Fitting an antibody to a bacterial ThiamineS protein

This site on the bacterial ThiamineS protein poses a mixed chemical problem. Nonpolar side chains lie among polar groups and exposed backbone, so a binder must cover greasy surface while replacing the hydrogen bonds of the water it displaces.

Target sequence: MDVLIPTPLHSYTGSPRVQAHGETLSGLLDDLDRQFPGIRFRIVDEQNRMRPNMRCFVNNAAVFDLGLPLKESDEVVIVQALSGG

Starting antibody Fv: VH: EVKLVESGGGLVQPGGSLKLSCATSGFTDRPSNMYWVRQNSEKRLEWVAFIEAEEDLKFYADIVKGRFTISRDNAKNTLYLQMSRLKSEDTAMYYCTRELLGEDPKGGGSLTLHDWGQGTLVTVSA VL: DIQMTQTTSSLSASLGDRVTISCRASQDVNNLINWYQQKPDGTVKLLIFYNDELASGVPSRFSGSGSGTDYSLTISNLEQEDIATYFCQQSMLLHTTFGGGTKLEIL

This is the structural model for those sequences.
């Protein structure tokens, strides 16, 4: 599935768009981290909580539950706000 | 102190074009994510477009997709909205806004519009 | 899209009153709701974000509450400077939307 990556994370991905896969949002983030080591920790903390400056949208809707089931047709957008988190 | 000043509004005929500018200052560390929001004559607020701080990530409201282009020049501290194929329903006061800096652990930065300009009026009339 | 409805378009109240402005979402917005104040001169200010978090510099007489689809802004001890139009906004969807506004007038 397509994943749109915020600018501050392009040091990991080298691109604003990447392909990643997962049966859940957590699994998608694991796949991203396998491709781009370290990127998961920039998005979520050790307790699997979205960092305060990060928001993930799946098909336009904000998601807080990393257990959310995903489909290959889903569109994932990760947005980063400027913060001191 | 953050300051946003819109300009470039005016009277235009249907089908015409305008380019709005928003001069920004007081962004002490880095450019922020920014938005255009409009308020029509019925006083309804509508989100128009989003642009990421230093990147090509851009999103548009469905009603302006294909007609409006958001852009920014961070070297000039300026946000733009290029409007084309204008319609009477595009008549509104156009505000540029900056999202809240996300210091709240509840993720309050994204889509939360903290800083607003004074607006620039766009009138589309035959 | 999520429609935000403020059924009361205008309210009148007296200085010192407590007023409550309602906002209803067409679906659950998970407390992702903000409140804005627009003064008569057109100036817009963020009051409340994430349902009940006070923005910096906003007086504590402003508070937000609600859950699910039903949210409200409460202004305690109404002051003359509170003459404004108040808007709610959902930030649940990337395509964010606003309520129609509630104009507050002081008798």
């Amino acid at each position: 599935m397509d994943v749109l990556i915020p600018t501050p994370l392009h040091s990991y991905t080298g691109s604003p768009r990447v392909q990643a896969h997962g049966e859940t949002l957590s699994g998608l983030l694991d796949d991203l981290d396998r491709q781009f080591p370290g990127i998961r920790f920039r998005i979520v903390d050790e307790q699997n909580r979205m960092r305060p400056n990060m928001r993930c949208f799946v098909n336009n809707a904000a998601v807080f539950d990393l257990g959310l089931p995903l489909k290959e047709s889903d569109e994932v957008v990760i947005v980063q706000a400027l913060s001191g988190g | 102190e953050v300051k946003l000043v819109e300009s470039g509004g005016g009277l235009v005929q249907p089908g015409g074009s305008l380019k709005l500018s928003c001069a920004t200052s007081g962004f002490t560390d880095r450019p922020s994510n920014m938005y255009w929001v409009r308020q029509n004559s019925e006083k309804r607020l509508e989100w128009v477009a989003f642009i990421e701080a230093e990147e090509d990530l851009k999103f548009y409201a469905d009603i302006v997709k294909g007609r409006f282009t958001i852009s920014r020049d961070n070297a000039k501290n300026t946000l733009y909205l290029q409007m084309s194929r204008l319609k009477s329903e595009d008549t509104a006061m156009y505000y540029c806004t900056r999202e809240l800096l996300g210091e709240d652990p509840k993720g309050g930065g994204s889509l939360t519009l903290h800083d607003w300009g004074q607006g620039t009026l766009v009138t589309v009339s035959a | 899209d999520i429609q935000m409805t403020q059924t009361t378009s205008s309210l009148s109240a007296s200085l010192g009153d407590r007023v409550t402005i309602s906002c209803r979402a067409s679906q659950d917005v998970n407390n992702l709701i903000n409140w804005y104040q627009q003064k008569p001169d057109g100036t817009v200010k963020l009051l409340i974000f994430y349902n009940d978090e006070l923005a910096s510099g906003v007086p504590s007489r402003f508070s937000g509450s609600g859950s699910g689809t039903d949210y409200s802004l409460t202004i305690s001890n109404l002051e003359q400077e509170d003459i404004a139009t108040y808007f709610c906004q959902q930030s649940m969807l990337l395509h964010t939307t606003f309520g129609g506004g509630t104009k507050l007038e002081i008798l």

Nothing here is measured in a laboratory: the structures are predicted, and each outcome is a model's judgment of the interface. Numbering is sequential along each chain. Antibody residues are marked heavy or light, and unmarked residues belong to the target. Each candidate is made from and compared with the parent, the best design so far, and its substitutions are kept only if it becomes the new parent.

Light L93I alters a CDR-L3 leucine that rests against target N60 and A61. The candidate scores far below the parent. The model cannot place it reliably, perhaps because isoleucine, branching nearer the backbone, distorts the loop.

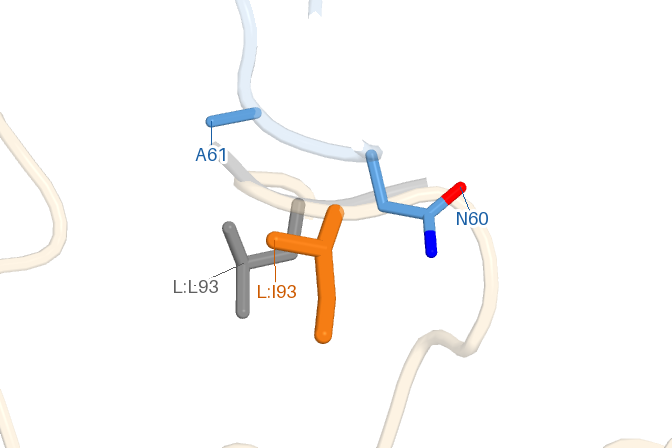
Light L93I beside target N60 and A61, with the old side chain gray, the new one orange and target residues blue. These views use one predicted model apiece and draw its polar contacts as dashes; the text counts only contacts that most of the models share.

Heavy E54M/L57Q changes two CDR-H2 residues that lie against T7 and L4, respectively. The pair is predicted to be beneficial and gives a new parent. Methionine stays on T7, while glutamine meets P6 and hydrogen-bonds to the I78 backbone. Satisfying that strand's backbone may help, though neither substitution is tested alone.

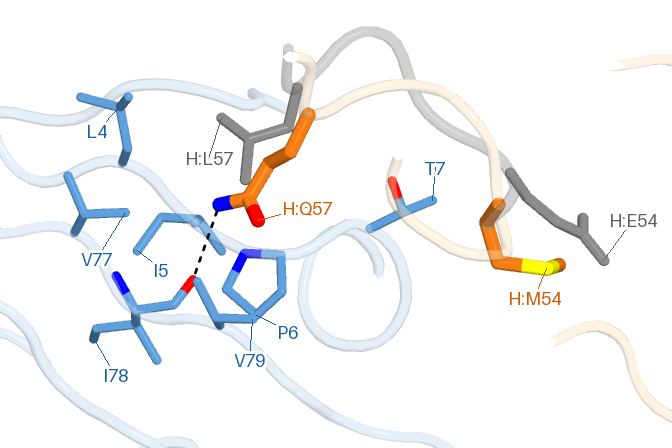
Heavy E54M/L57Q with target L4, P6, T7 and I78.

Heavy G102Q/E103K replaces a CDR-H3 glycine that grazes P52, N53 and L82, and a glutamate that brushes G84. The modelled interaction gets much weaker, with no dependable pose. Either lost glycine flexibility or the reversed charge could be responsible.

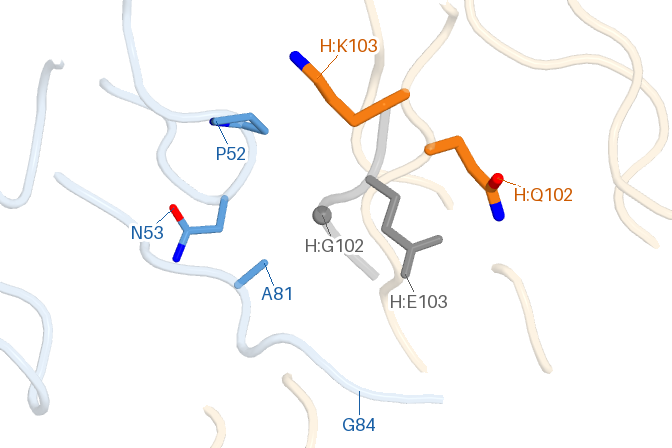
Heavy G102Q/E103K laid onto the parent's pose, near target P52, N53 and G84.

Heavy R30P/L111D changes the CDR-H1 arginine lying on L82 and the CDR-H3 leucine lying on F57. This is predicted to be severely damaging, and no convincing complex emerges. A carboxylate against an aromatic ring is plausibly costly, but proline could also bend CDR-H1.

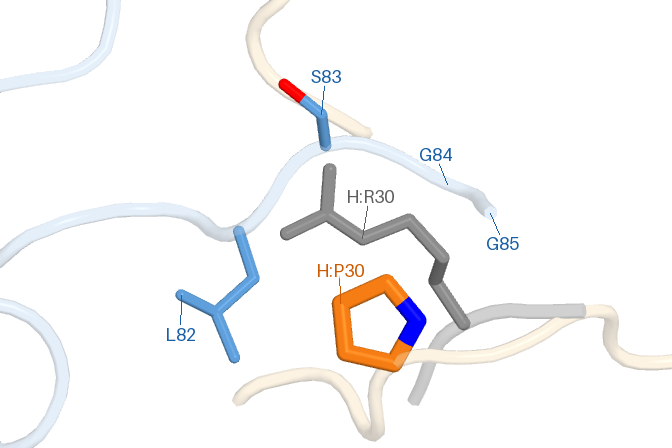
Heavy R30P with target L82 through G85.

Heavy G109L adds a side chain at a CDR-H3 position without lasting target contact. By the model, the candidate is far less likely to bind. Its placement is uncertain, so contacts offer no explanation, though the loop may need glycine's flexibility.

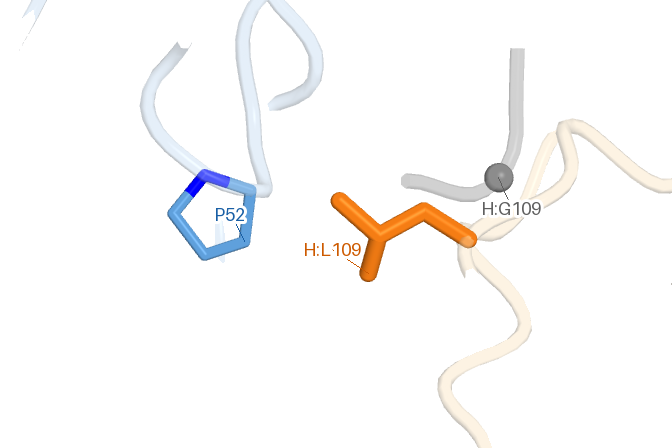
Heavy G109L laid onto the parent's pose, near target P52.

Heavy N33Y replaces the CDR-H1 asparagine that hydrogen-bonds to the Q80 backbone. It is predicted to be strongly deleterious. No reliable pose remains, and tyrosine is probably too long to reproduce that close bond.

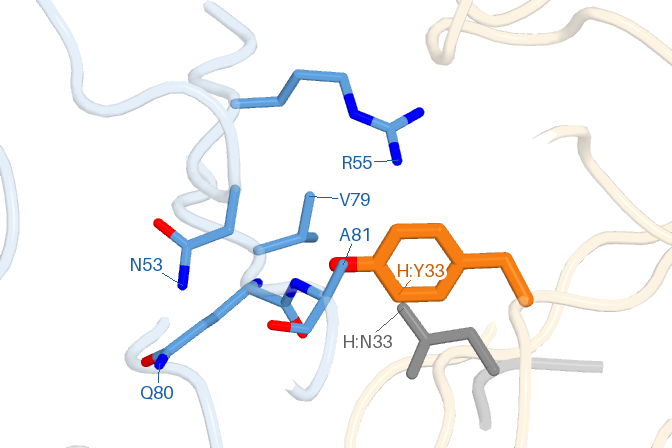
Heavy N33Y with target R55, V79, Q80 and A81.

Heavy S110E alters a CDR-H3 serine that sits against R55 and bonds to it through its own backbone. The candidate scores far below the parent and has no trustworthy pose. Glutamate beside arginine suggests a salt bridge, but the geometry may not allow one.

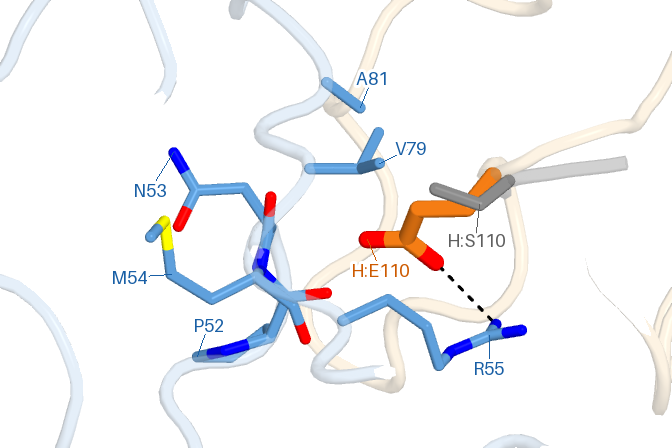
Heavy S110E with target P52, R55 and V79.

Heavy E52H changes a CDR-H2 glutamate that touches P6 and T7 and hydrogen-bonds to both the backbone and side chain of T7. The modelled interaction gets much weaker. The complex is left undefined, probably because histidine cannot match the carboxylate's paired hydrogen-bond acceptors.

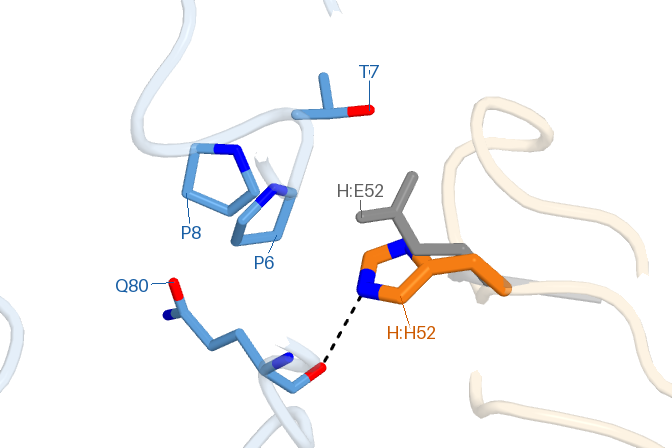
Heavy E52H with target P6, T7, P8 and Q80.

Heavy E52S/D56T replaces that same T7-bonding glutamate, along with an aspartate resting on H10. The pair is predicted to be highly damaging, leaving no credible pose. Serine may be too short to hold T7, although the threonine could contribute to the loss.

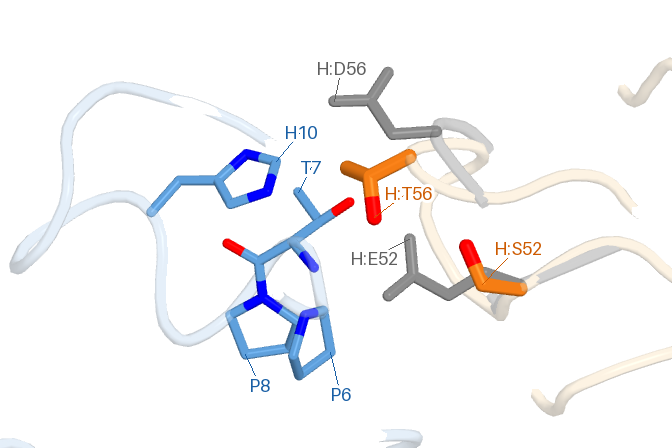
Heavy E52S/D56T laid onto the parent's pose, near target T7 and H10.

Heavy A53G/F59R changes a CDR-H2 alanine with no stable contact and a phenylalanine covering L4 and V77. The candidate scores far below the parent. Glycine stays out of contact, and arginine only skims those two residues, suggesting that charge suits this nonpolar patch poorly. The glycine may also loosen the loop.

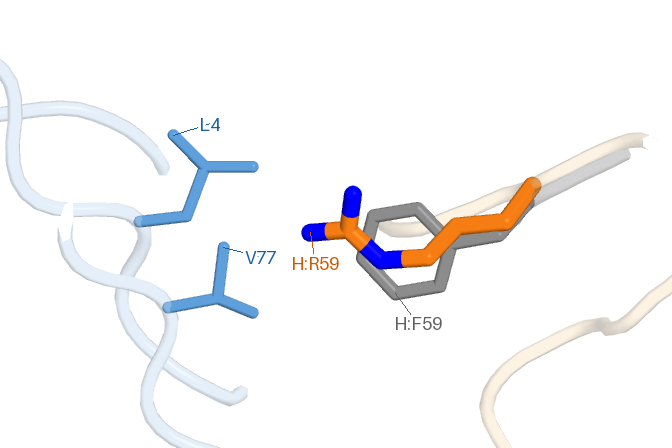
Heavy F59R with target L4 and V77.

Heavy G107L/S110W replaces a glycine lightly touching P52, M54, R55 and F64, and the serine on R55. The pair is predicted to be deleterious. Leucine finds no steady partner, while tryptophan spreads over R55, V79, Q80 and A81 but lacks the backbone bond to R55. The added bulk may displace CDR-H3.

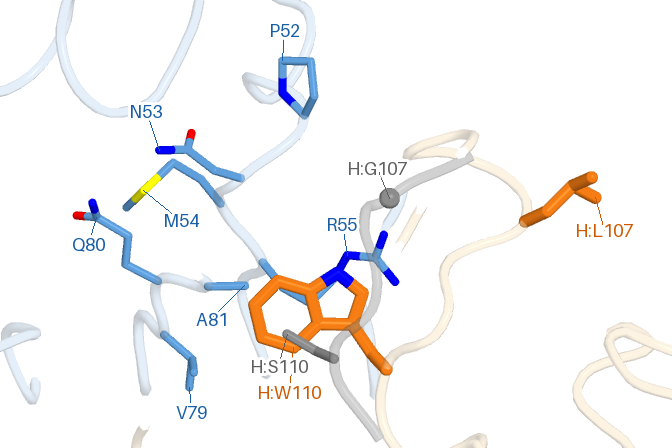
Heavy G107L/S110W with target R55, V79, Q80 and A81.

Heavy F50M/L111D alters a CDR-H2 phenylalanine that just reaches V79 and the leucine on F57. Binding is far less likely by the model, which settles on no clear pose. Both candidates carrying heavy L111D fare badly, which casts suspicion on charge beside F57 without isolating it.

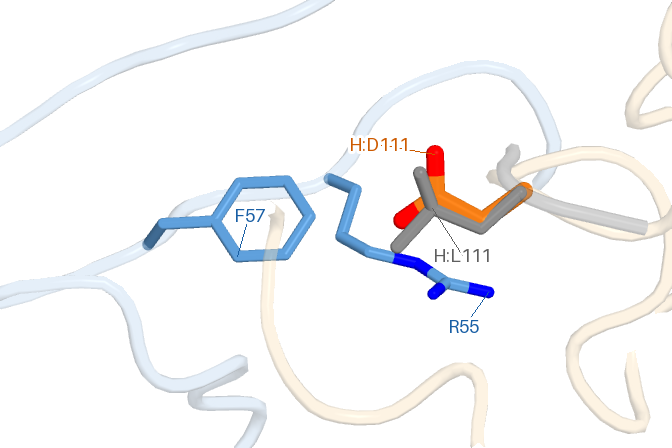
Heavy L111D laid onto the parent's pose, near target R55 and F57.

Heavy A53F enlarges the CDR-H2 alanine that has no regular target partner. It is predicted to be advantageous and becomes the parent. The ring contacts P8, Q80, A81 and L82, and heavy M54 now reaches P8. Filling this largely nonpolar space apparently outweighs losing the heavy D56 contact with H10 and the light S91 backbone bond to R55.

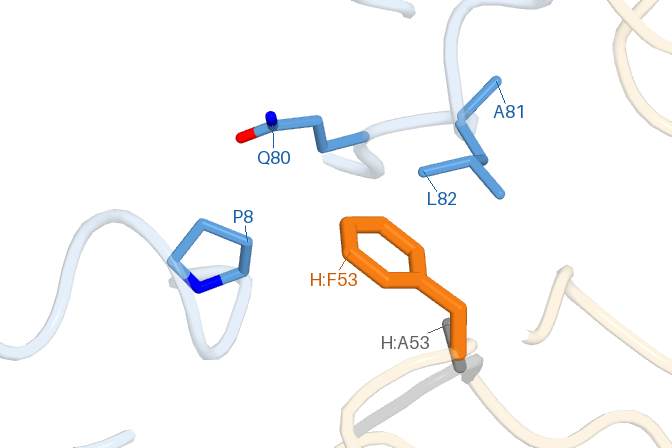
Heavy A53F with target P8, Q80, A81 and L82.

Heavy F59W enlarges the ring that lies on V77 in this parent. The modelled interaction gets weaker. Tryptophan touches both V77 and V79, so the contacts alone do not explain the decline; the larger ring may fit awkwardly.

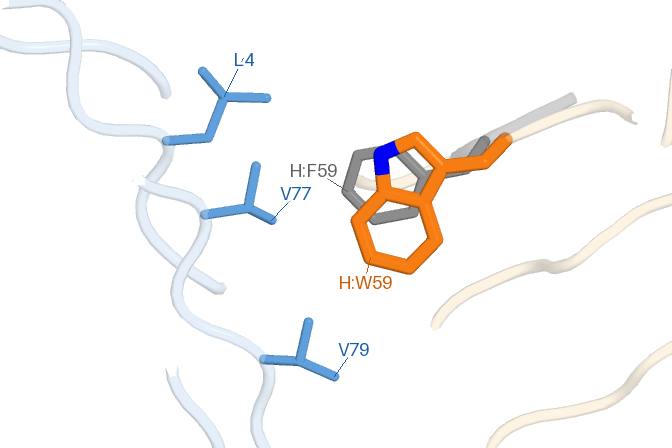
Heavy F59W with target L4, V77 and V79.

Heavy G109L returns on the current parent, where the glycine still lacks a steady contact. The candidate scores below the parent. Leucine now meets P52 and R55. Elsewhere, heavy D56 regains H10, heavy L101 forms a backbone bond with L82 and heavy L111 reaches R55, but heavy F53 loses A81 and heavy G107 loses its backbone bond to R55. The rearrangement seems to cost more than it returns.

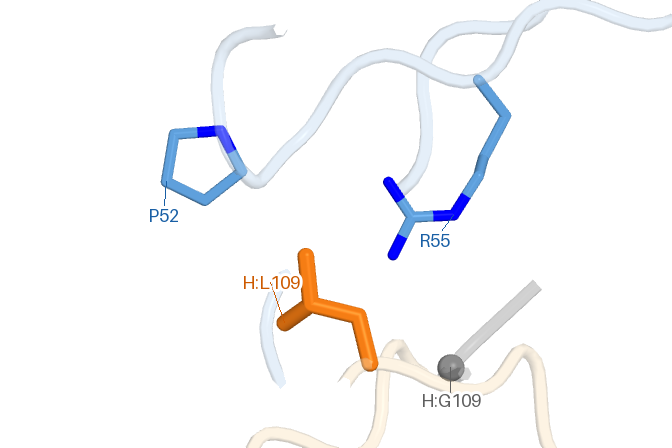
Heavy G109L with target P52 and R55, the parent laid onto the new pose.

Heavy E52D/E55G shortens the glutamate on P6 and T7 and removes a CDR-H2 side chain with no persistent contact. The pair is predicted to be neutral and is not kept. Aspartate retains both T7 hydrogen bonds but gives up the packing. New backbone bonds, from heavy D56 and heavy Q57 to T7 and from light S91 to R55, may compensate.

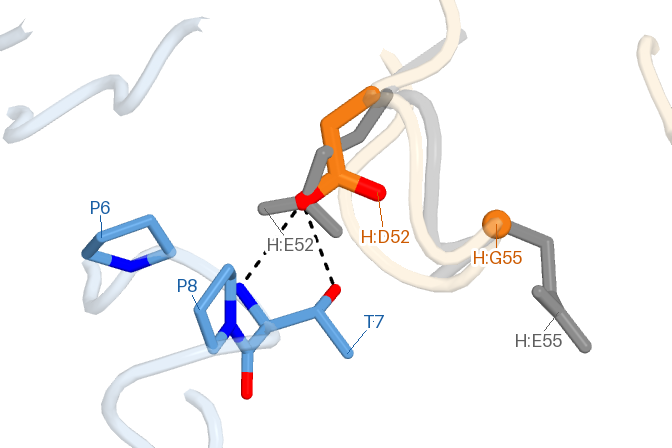
Heavy E52D/E55G with target P6, T7 and P8.

Heavy G108N/light L94T changes a glycine that grazes R55 and a leucine that lies on F57 while its backbone bonds to N60. The result is predicted to be strongly deleterious. Asparagine only brushes R55 and F64. Threonine still engages F57 and N60, but light H95 loses both its packing and its backbone bond with N60. A disturbed CDR-L3 is a plausible cause, though the lost glycine may matter too.

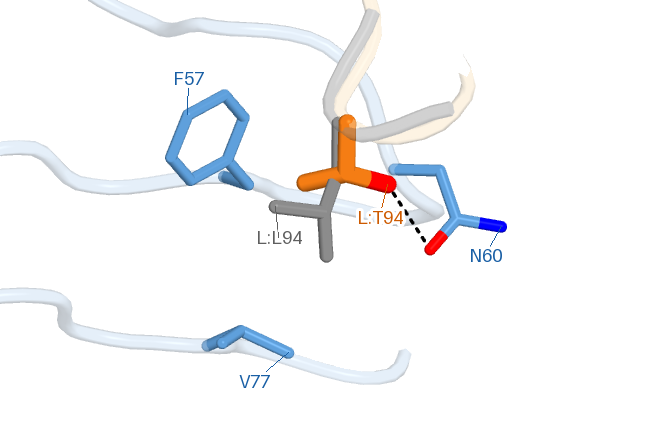
Light L94T with target F57, N60 and V77.

Heavy E52D/D56G shortens the glutamate on P6 and T7 and removes an aspartate now in faint contact with T7. The modelled interaction gets stronger, and both substitutions are kept. Heavy D52 preserves the T7 bonds, and the backbones of heavy G56 and heavy Q57 also bond to T7. Since heavy E52D/E55G is neutral, the glycine's position seems to matter, perhaps letting the loop turn around T7 with less strain.

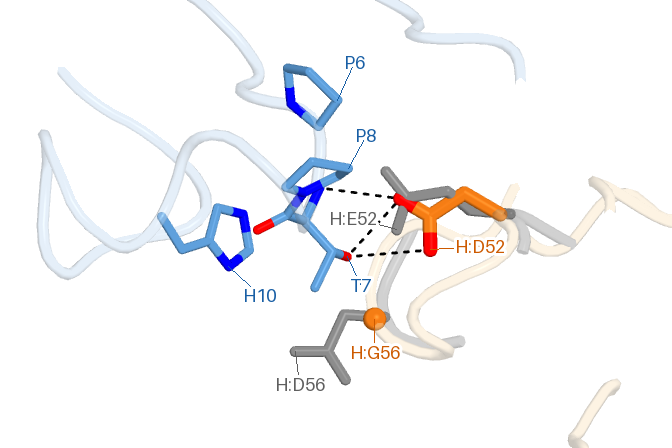
Heavy E52D/D56G with target P6, T7, P8 and H10.

The best design overall carries heavy E52D/A53F/E54M/D56G/L57Q, all in CDR-H2, with the light chain unchanged. It scores far above the start, and its interface is predicted with confidence.

Final sequence: VH: EVKLVESGGGLVQPGGSLKLSCATSGFTDRPSNMYWVRQNSEKRLEWVAFIDFMEGQKFYADIVKGRFTISRDNAKNTLYLQMSRLKSEDTAMYYCTRELLGEDPKGGGSLTLHDWGQGTLVTVSA VL: DIQMTQTTSSLSASLGDRVTISCRASQDVNNLINWYQQKPDGTVKLLIFYNDELASGVPSRFSGSGSGTDYSLTISNLEQEDIATYFCQQSMLLHTTFGGGTKLEIL

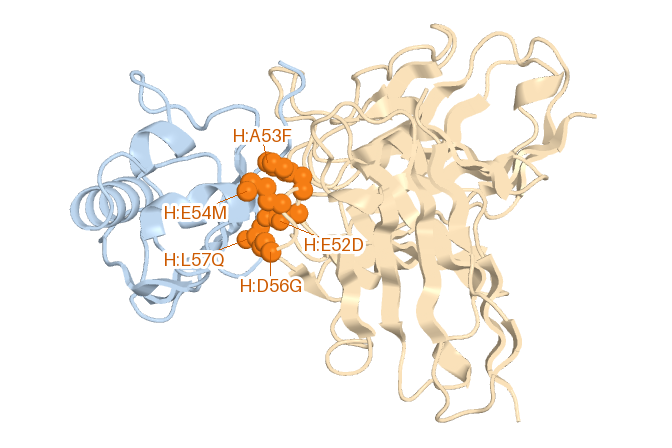
The final complex, with the target pale blue, the binder pale orange and side chains that differ from the start as orange spheres.

The predictions favor a binder that holds T7 with a carboxylate at heavy 52 and nearby backbone groups, with glycine at heavy 56 accompanying the shorter aspartate. They favor phenylalanine at heavy 53, between P8 and L82, the only gain traced to a single substitution. Methionine at heavy 54 and glutamine at heavy 57 are favored as a pair.

The rest of the modelled interface calls for a compact polar residue at heavy 33 facing the Q80 backbone, phenylalanine at heavy 59 over L4 and V77, leucines at heavy 111 and light 94 on F57, and leucine at light 93, where the CDR-L3 backbone runs along N60 to A62. The predictions argue against charge on the nonpolar patches and against larger residues at the glycines and serine tested in CDR-H3, although several of these lessons rest on paired substitutions. Extra bulk is favored only where there seems to be room, since added contacts can accompany a weaker predicted interaction.